# Substitutions in a minibinder against ribose-phosphate pyrophosphokinase

The starting design was a 70-residue minibinder modelled against a largely helical surface of ribose-phosphate pyrophosphokinase from Alphaproteobacteria.

Target sequence: MTFDIERIETLLRAAAGRRRAMSYSELLEAMDMRFTRPRMRALCVVLDEVDKRAEAAGQPALASLVVRELDRLPGQGWWTSRHDYVGPWEGPVAGAYLRSVQRVAFDYWKTSEDPEPAL

Starting design: PSSAEELEALFEFLEVLEKFGSPELKAVYDAFKARLQELIGGGVNLNDEANRRQVLALYDRYFDNPIWNR

The two are predicted to dock like this:
Amino acid sequence: MTFDIERIETLLRAAAGRRRAMSYSELLEAMDMRFTRPRMRALCVVLDEVDKRAEAAGQPALASLVVRELDRLPGQGWWTSRHDYVGPWEGPVAGAYLRSVQRVAFDYWKTSEDPEPAL
Amino acid sequence: PSSAEELEALFEFLEVLEKFGSPELKAVYDAFKARLQELIGGGVNLNDEANRRQVLALYDRYFDNPIWNR
């Protein structure tokens, strides 16, 4: 199987529109792939390219929308790429930083016709 | 997962590195590829499970980087 970057971009833009991150396993399963370490590593490489393509298109980065299922935080590769962040990669400070990055993508891909939440 | 499935996933990963890898990752890929070509040229047959396990262990040593594994 070959990793389809356009398919991954489509899935993550849809996740941004739903305002909900995907797990690594969810993303692999959407591509009919069982989780393995080489596939996880491949996914991380492709996600870097997704973010480069988003930047070139003037769009927000999408890799922040891919998280571990258990704690809903991204893997080490994402944290090491964050040049503007100094702090832990787990816990509430990490979570708050992650949510601030995700919100940019959520706001950008928000559908213009969706009603705002009343709550 | 079987050793055959893990080896398939390894080759998928190598394709991704060739297309999208950073210069740093491509240097590791080139070194691993050269070593793999030496093994195959020396008669290592990937239809054999022990040989697949040897290649997977070699792969882990070349790409055992905290950025991806933790």
């Amino acid at each position: 199987m070959t990793f389809d970057i356009e398919r991954i971009e489509t899935l993550l833009r849809a996740a941004a529109g739903r305002r909900r991150a995907m797990s690594y396993s969810e993303l692999l399963e959407a591509m009919d792939m069982r989780f393995t370490r080489p596939r996880m590593r491949a996914l991380c490489v492709v996600l870097d390219e997704v973010d480069k393509r988003a930047e070139a298109a003037g769009q927000p980065a999408l890799a922040s929308l891919v998280v571990r299922e258990l704690d809903r935080l991204p893997g080490q590769g994402w944290w090491t790429s964050r040049h503007d962040y100094v702090g832990p990669w787990e816990g509430p400070v990490a979570g708050a930083y992650l949510r601030s990055v995700q919100r940019v993508a959520f706001d950008y891909w928000k559908t213009s016709e969706d009603p705002e939440p009343a709550l | 997962p079987s050793s055959a499935e893990e080896l398939e996933a390894l080759f998928e990963f190598l394709e991704v590195l060739e297309k999208f890898g950073s210069p740093e990752l491509k240097a590791v890929y080139d070194a691993f590829k050269a070593r793999l070509q030496e093994l195959i040229g020396g008669g290592v047959n990937l239809n054999d499970e022990a040989n697949r396990r040897q290649v997977l262990a070699l792969y882990d040593r070349y790409f055992d980087n905290p950025i991806w594994n933790r």

Along binder helix 1, E5 and E12 formed salt bridges with target arginines, while A9, F13, V16, L17 and F20 followed the target helix from P38 to E49. Binder helix 3 presented Y59, D60 and F63 to target R41, and the C-terminal loop reached target R41, Q76, G77 and T80.

All structures and binding changes came from a model's predictions of each interface, not from measurements. Each design was made from, and compared with, the best so far, termed the incumbent. Substitutions always refer to the binder.

## 1. F20V

F20, on helix 1, rested against target I5, V46 and E49. Replacing it with valine left predicted binding about the same, so the starting design remained the incumbent. V20 only grazed the target, while binder E12, E15 and K19 gained contacts at the target's N-terminus, which may have offset the loss of the ring.

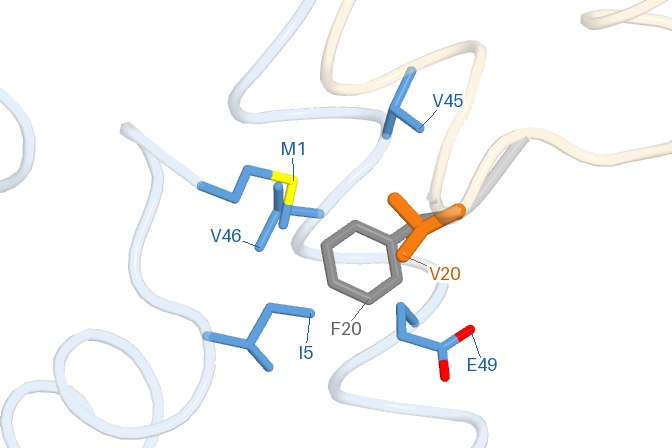
F20V beside target M1, I5, V45, V46 and E49, with the old side chain in gray, the new in orange and target residues in blue. Here and below, any dashes link polar atoms that lie close in one sampled model; a bond that most other predictions lack is treated as absent in the text.

## 2. E5Q + I67H

E5, on helix 1, paired with target R34 and R39. In the terminal loop, I67 touched target T80 and made a backbone hydrogen bond with G77. Together, the substitutions were predicted to impair binding. Q5 merely brushed R34, and H67 traded the isoleucine's contacts for a hydrogen bond to target D48. Losing two salt bridges was a plausible cost, although neither substitution was tested alone.

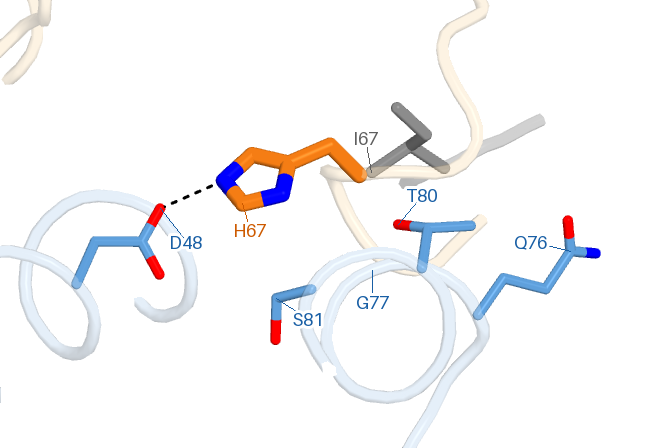
I67H with target D48, Q76, G77 and T80.

## 3. A9D + Y59F

A9, on helix 1, sat against target P38 and R39, while Y59, on helix 3, contacted P38 and R41 and hydrogen-bonded to the latter. This pair was expected to hurt. D9 gained a hydrogen bond to target T36 and a salt bridge with R39, but F59 retained only P38. The penalty could have come from releasing R41 or from stripping water off a carboxylate in a close-fitting site.

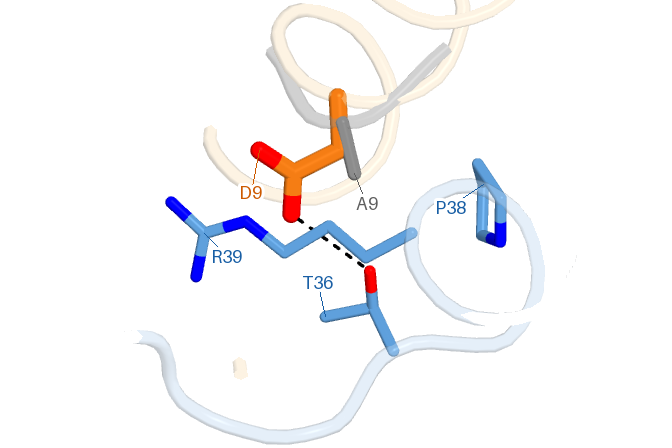
A9D next to target T36, P38 and R39.

## 4. V16I

V16, on helix 1, occupied a hydrophobic patch formed by target F3, A42 and V45. Isoleucine made no appreciable difference to predicted binding and was not kept. It additionally reached target V46, but binder E12 lost its salt bridge and binder I67 its backbone hydrogen bond. The patch apparently accommodated one more carbon without net benefit.

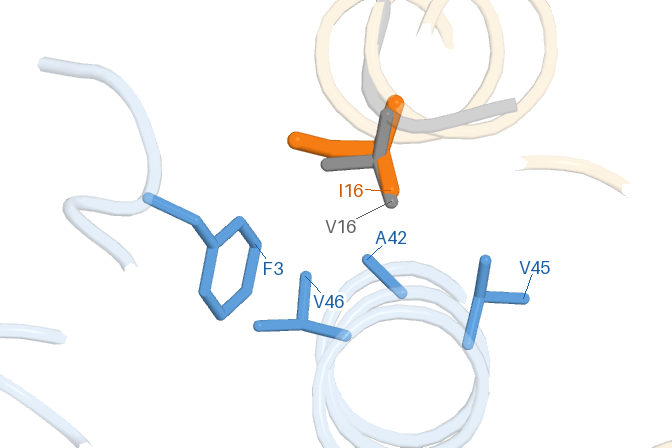
V16I among target F3, A42, V45 and V46.

## 5. R70Q

The binder's last residue, R70, lay against target Q76 and shared a backbone hydrogen bond with it. With glutamine there, binding was predicted to be essentially unchanged, and the incumbent stood. Q70 kept only a glancing contact with Q76, suggesting that the arginine had contributed little.

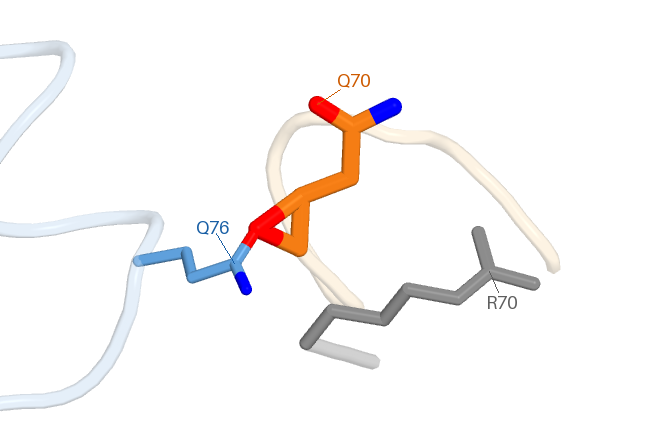
R70Q beside target Q76.

## 6. F20L + R70L

Leucine replaced both F20, which touched target I5, V46 and E49, and R70, which touched target Q76. The combination was predicted to improve binding and became the incumbent. L20 kept V46 and E49 and met target M1, while L70 settled against a different patch, target Y24, M40 and R68. Binder E15 also engaged target M1 and T2. Nonpolar packing may have anchored the tail, but the two leucines' contributions could not be separated.

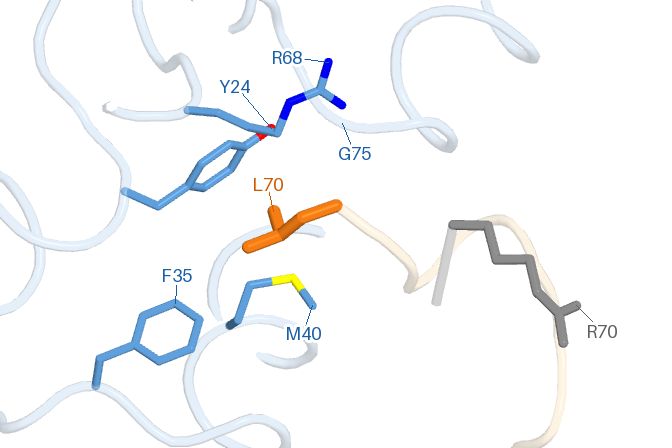
R70L near target Y24, F35, M40 and R68, with the old binder superposed on the new pose.

## 7. L10F + I67T

L10, on helix 1, lightly touched target P38, and I67 made its backbone hydrogen bond with target G77. Changing both was expected to hurt substantially. F10 remained marginal to the interface, T67 only skimmed target Q76, and binder P1 and W68 each lost a contact. The larger ring might have disturbed the binder's own packing, or threonine might have unsettled the loop.

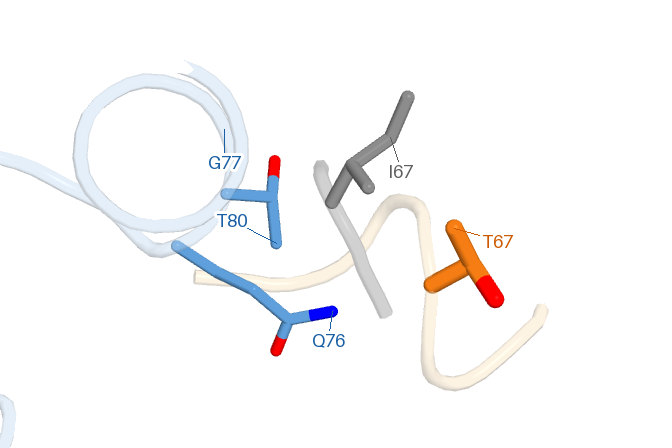
I67T with target Q76, G77 and T80.

## 8. I67K

I67, held to target G77 through its backbone, was next changed to lysine alone. This substitution was predicted to improve binding and was carried forward. K67 formed a salt bridge with target D48 and leaned on V45. Elsewhere, binder D60 paired with target R37, and binder W68 reached target M40. Lysine probably suited the site because its hydrocarbon stem could cross a nonpolar surface and deliver a positive charge to the aspartate.

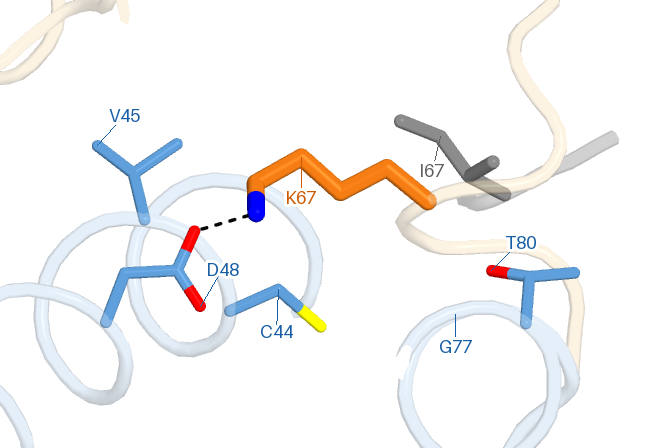
I67K alongside target C44, V45, D48 and G77.

## 9. W68F

In the binder's terminal loop, W68 covered target M40, R41, C44 and V45. Phenylalanine was expected neither to help nor to hurt, and the incumbent kept its tryptophan. F68 retained R41 and V45, while binder K67 took up contact with C44. A smaller aromatic ring therefore seemed sufficient.

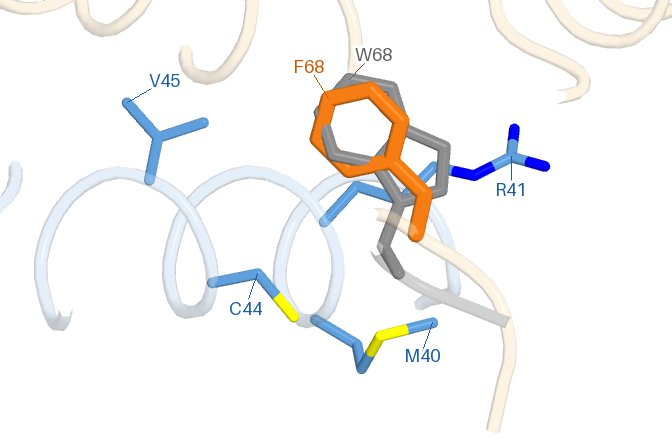
W68F against target M40, R41, C44 and V45.

## 10. S2K + L70V

S2, near the binder's N-terminus, had no stable target contact, whereas L70 nestled against target Y24, M40 and R68. Predicted binding was impaired in this design. K2 likewise found no partner and V70 kept the same ones, but binder K67 and W68 lost target V45 and M40, respectively. The shorter, β-branched valine may have shifted the tail, though an effect of K2 could not be excluded.

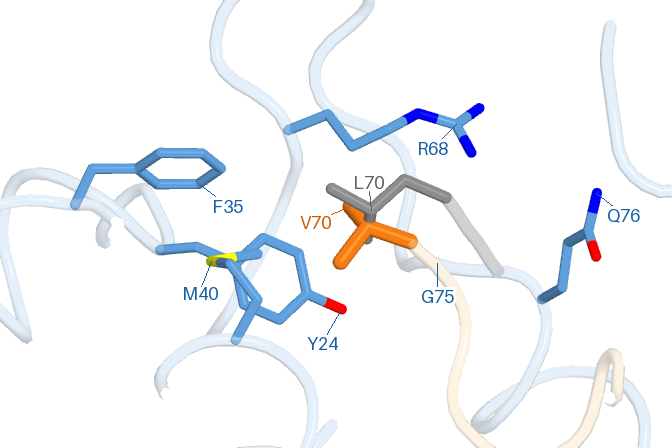
L70V near target Y24, F35, M40 and R68.

## 11. P1Y + K67R

Binder P1 rested on target T36, and K67 touched target V45 while pairing with D48. Their joint replacement was predicted to impair binding severely. Y1 contacted target R34 and T36, and R67 preserved the salt bridge but lay against target G77 instead of V45. Binder D60 lost target R37, and W68 lost target M40. These modest rearrangements did not readily explain so large an effect.

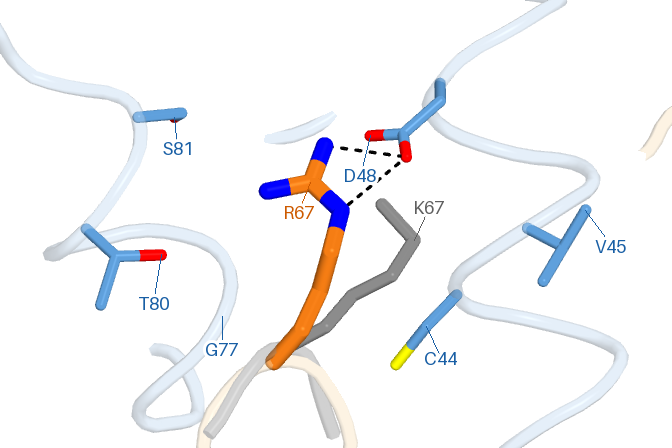
K67R with target V45, D48, G77 and T80.

## 12. E15L + F63M

E15, on helix 1, touched target M1 and hydrogen-bonded to T2, while F63, on helix 3, scarcely reached target R41. The two substitutions were expected to hurt. M63 packed against R41, but L15 had no persistent contact, and binder E12 lost its salt bridge with target R39. Leucine's side chain cannot form hydrogen bonds, so a looser polar network along helix 1 was one possible cause.

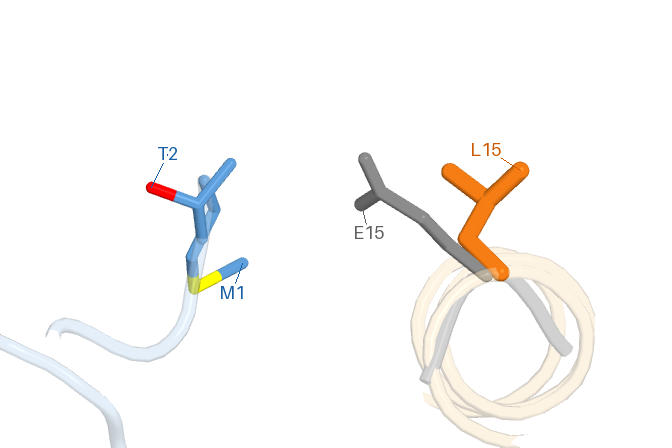
E15L beside target M1 and T2.

## 13. L20T + F63W

L20 contacted target M1, V46 and E49, and F63 lay at the fringe of target R41. A large loss of binding was predicted for this pair. W63 rested on R41, but T20 only brushed target V45, and binder E12 and E15 lost contacts at the target's N-terminus. Because the similarly sized valine had been tolerated at position 20 in the starting design, threonine's polarity or tryptophan's bulk seemed a likelier cause than shortening alone.

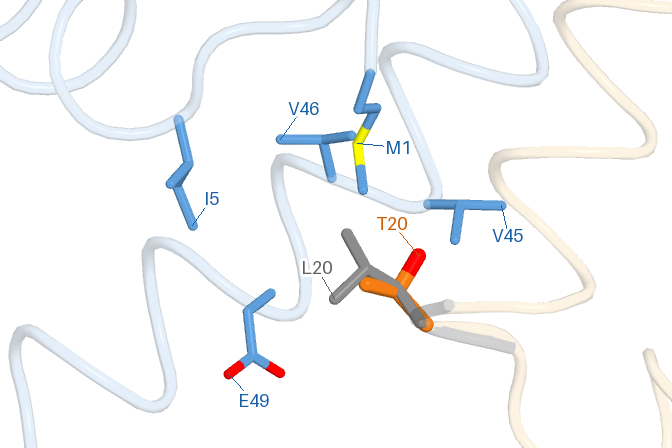
L20T among target M1, V45, V46 and E49.

## 14. W68F + L70P

Both substitutions fell in the tail, where W68 covered target M40, R41, C44 and V45, and L70 met target Y24, M40 and R68. They were predicted to impair binding. F68 kept R41 and V45, while P70 made a backbone hydrogen bond with target R68 but lost Y24. Since W68F alone had been neutral, proline was the probable cause, perhaps through its shorter reach or constrained backbone.

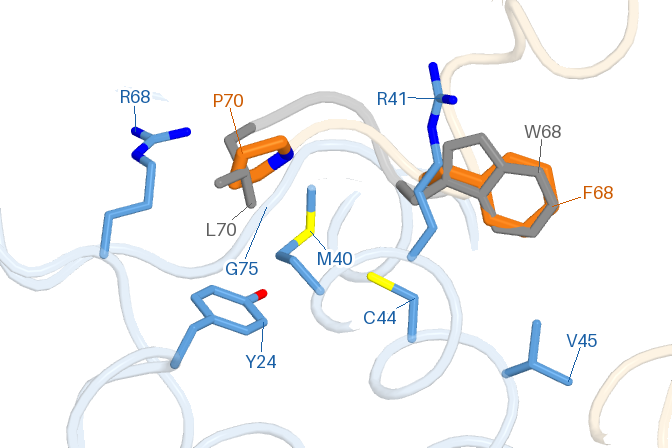
W68F + L70P with target Y24, M40, R41, V45 and R68.

## 15. A9L + E15V

On helix 1, A9 fitted against target T36, P38 and R39, and E15 engaged target M1 and T2. These substitutions were expected to hurt greatly. The binder could no longer be placed reliably, so no new contacts could be assigned. Leucine may have overfilled the alanine's site, and valine could not have reproduced the glutamate's side-chain hydrogen bonds.

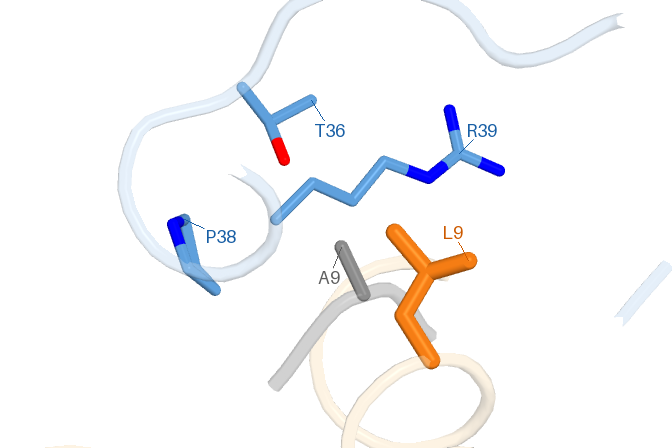
A9L near target T36, P38 and R39.

## 16. L17Y + W68F

In the incumbent, L17 on helix 1 touched target V45, which W68 also contacted along with target M40, R41 and C44. The pair was expected to help, and both substitutions entered the new incumbent. Y17 only grazed V45, F68 held R41 and V45, and binder F63 closed onto R41. The neutral result for W68F alone pointed to L17Y, by itself or together with F68. Its direct contacts did not explain the gain, which might have reflected altered packing within the binder.

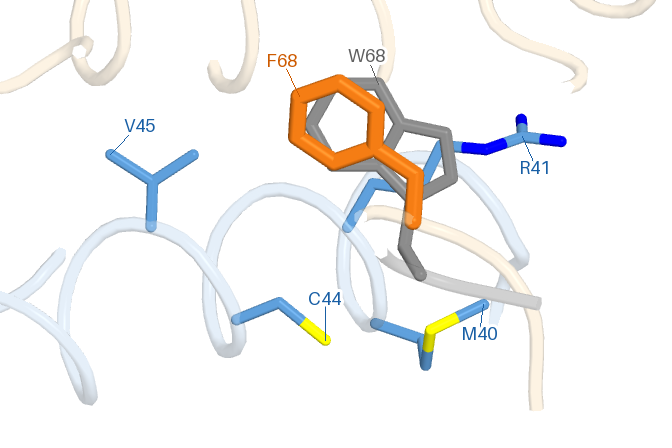
W68F beside target M40, R41, C44 and V45.

## 17. Y59F + L70P

Y59 lay against target P38 and R41. L70 contacted target Y24, M40 and R68 and made a backbone hydrogen bond with Q76. Binding was predicted to suffer when both were replaced. F59 kept its partners, but P70 lost Y24 and the Q76 bond, and binder F13 lost target P38. Proline again appeared too short for its patch, although removing the tyrosine hydroxyl could also have mattered.

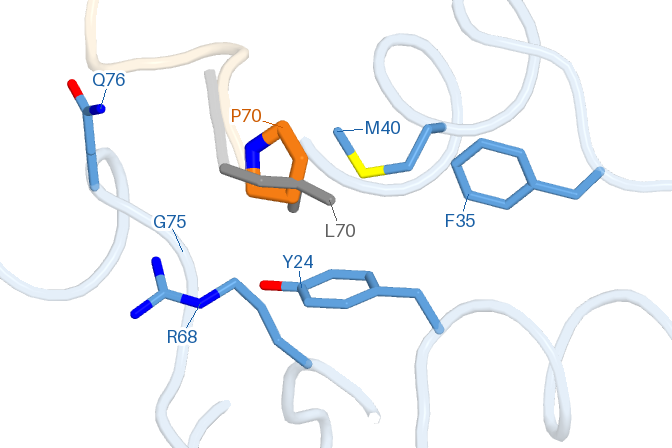
L70P with target Y24, M40, R68 and Q76.

## 18. A9L + K67Q

A9 adjoined target T36, P38 and R39, and K67 paired with target D48. This design was predicted to impair binding sharply, and its position on the target was too uncertain to interpret. A second such result with A9L was consistent with crowding at position 9, but glutamine also removed the charge needed for the D48 salt bridge.

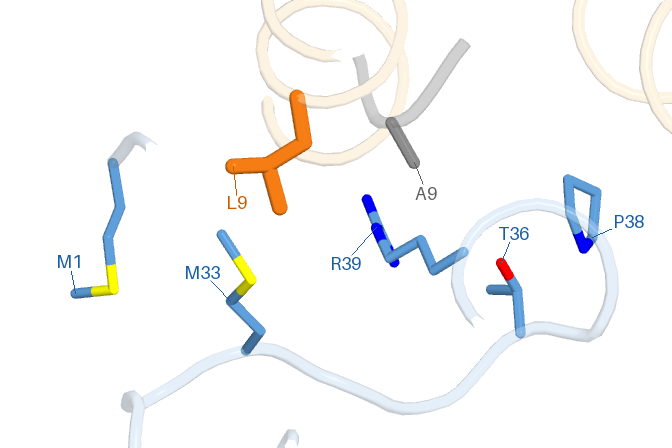
A9L among target M33, T36, P38 and R39.

## 19. V16W + F63Q

V16 sat against target F3, A42 and V45, while F63 lay on target R41. The substitutions were expected to hurt badly, leaving the incumbent in place. No dependable binding arrangement emerged. A patch that accepted isoleucine may have had no room for tryptophan, and glutamine may have weakened the packing around R41.

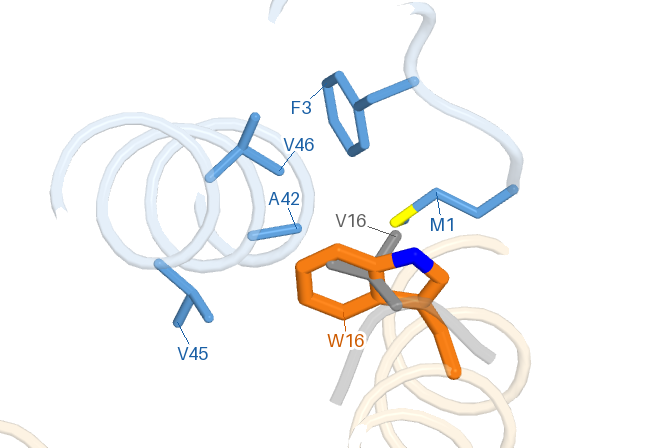
V16W near target F3, A42, V45 and V46.

## The best design and what the target favored

Design 16 was the best overall, carrying L17Y + F20L + I67K + W68F + R70L. Its interface was modelled with confidence, and its predicted binding was far better than that of the starting design.

Final sequence: PSSAEELEALFEFLEVYEKLGSPELKAVYDAFKARLQELIGGGVNLNDEANRRQVLALYDRYFDNPKFNL

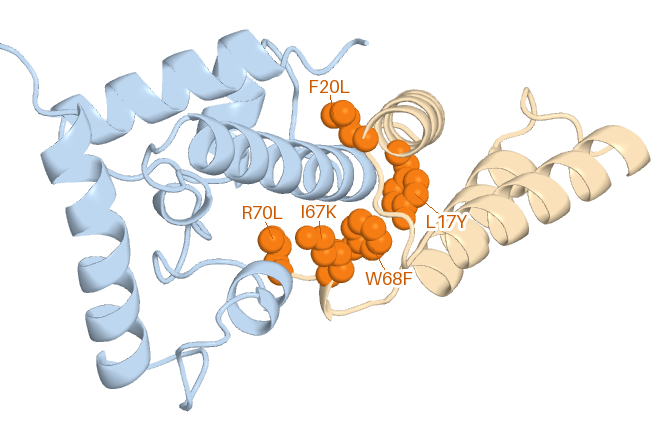
The final complex, with the target in pale blue, the binder in pale orange and side chains that differ from the start as orange spheres.

On binder helix 1, the predictions favored a closely fitting nonpolar face: a small alanine at 9, F13 against target P38, R41 and A42, valine or isoleucine at 16, and leucine at 20. Tyrosine was favored at 17 despite little direct contact. Acidic binder residues E5, E12 and D60 complemented target R34, R37, R39 and R41, and aromatic rings at binder positions 59, 63 and 68 surrounded that last arginine. In the tail, the preferred residues were lysine at 67, facing target D48, and leucine at 70, spanning target Y24, M40 and R68. The lysine had the clearest support, as the only substitution predicted to help when made alone.

The predictions disfavored designs with leucine or aspartate at 9, tryptophan at 16, threonine at 20, or valine or proline at 70, as well as those that removed the charge at 5 or 15 or replaced Y59, F63 or K67. Each of these changes came paired with another, so they marked choices to avoid provisionally rather than individually established penalties.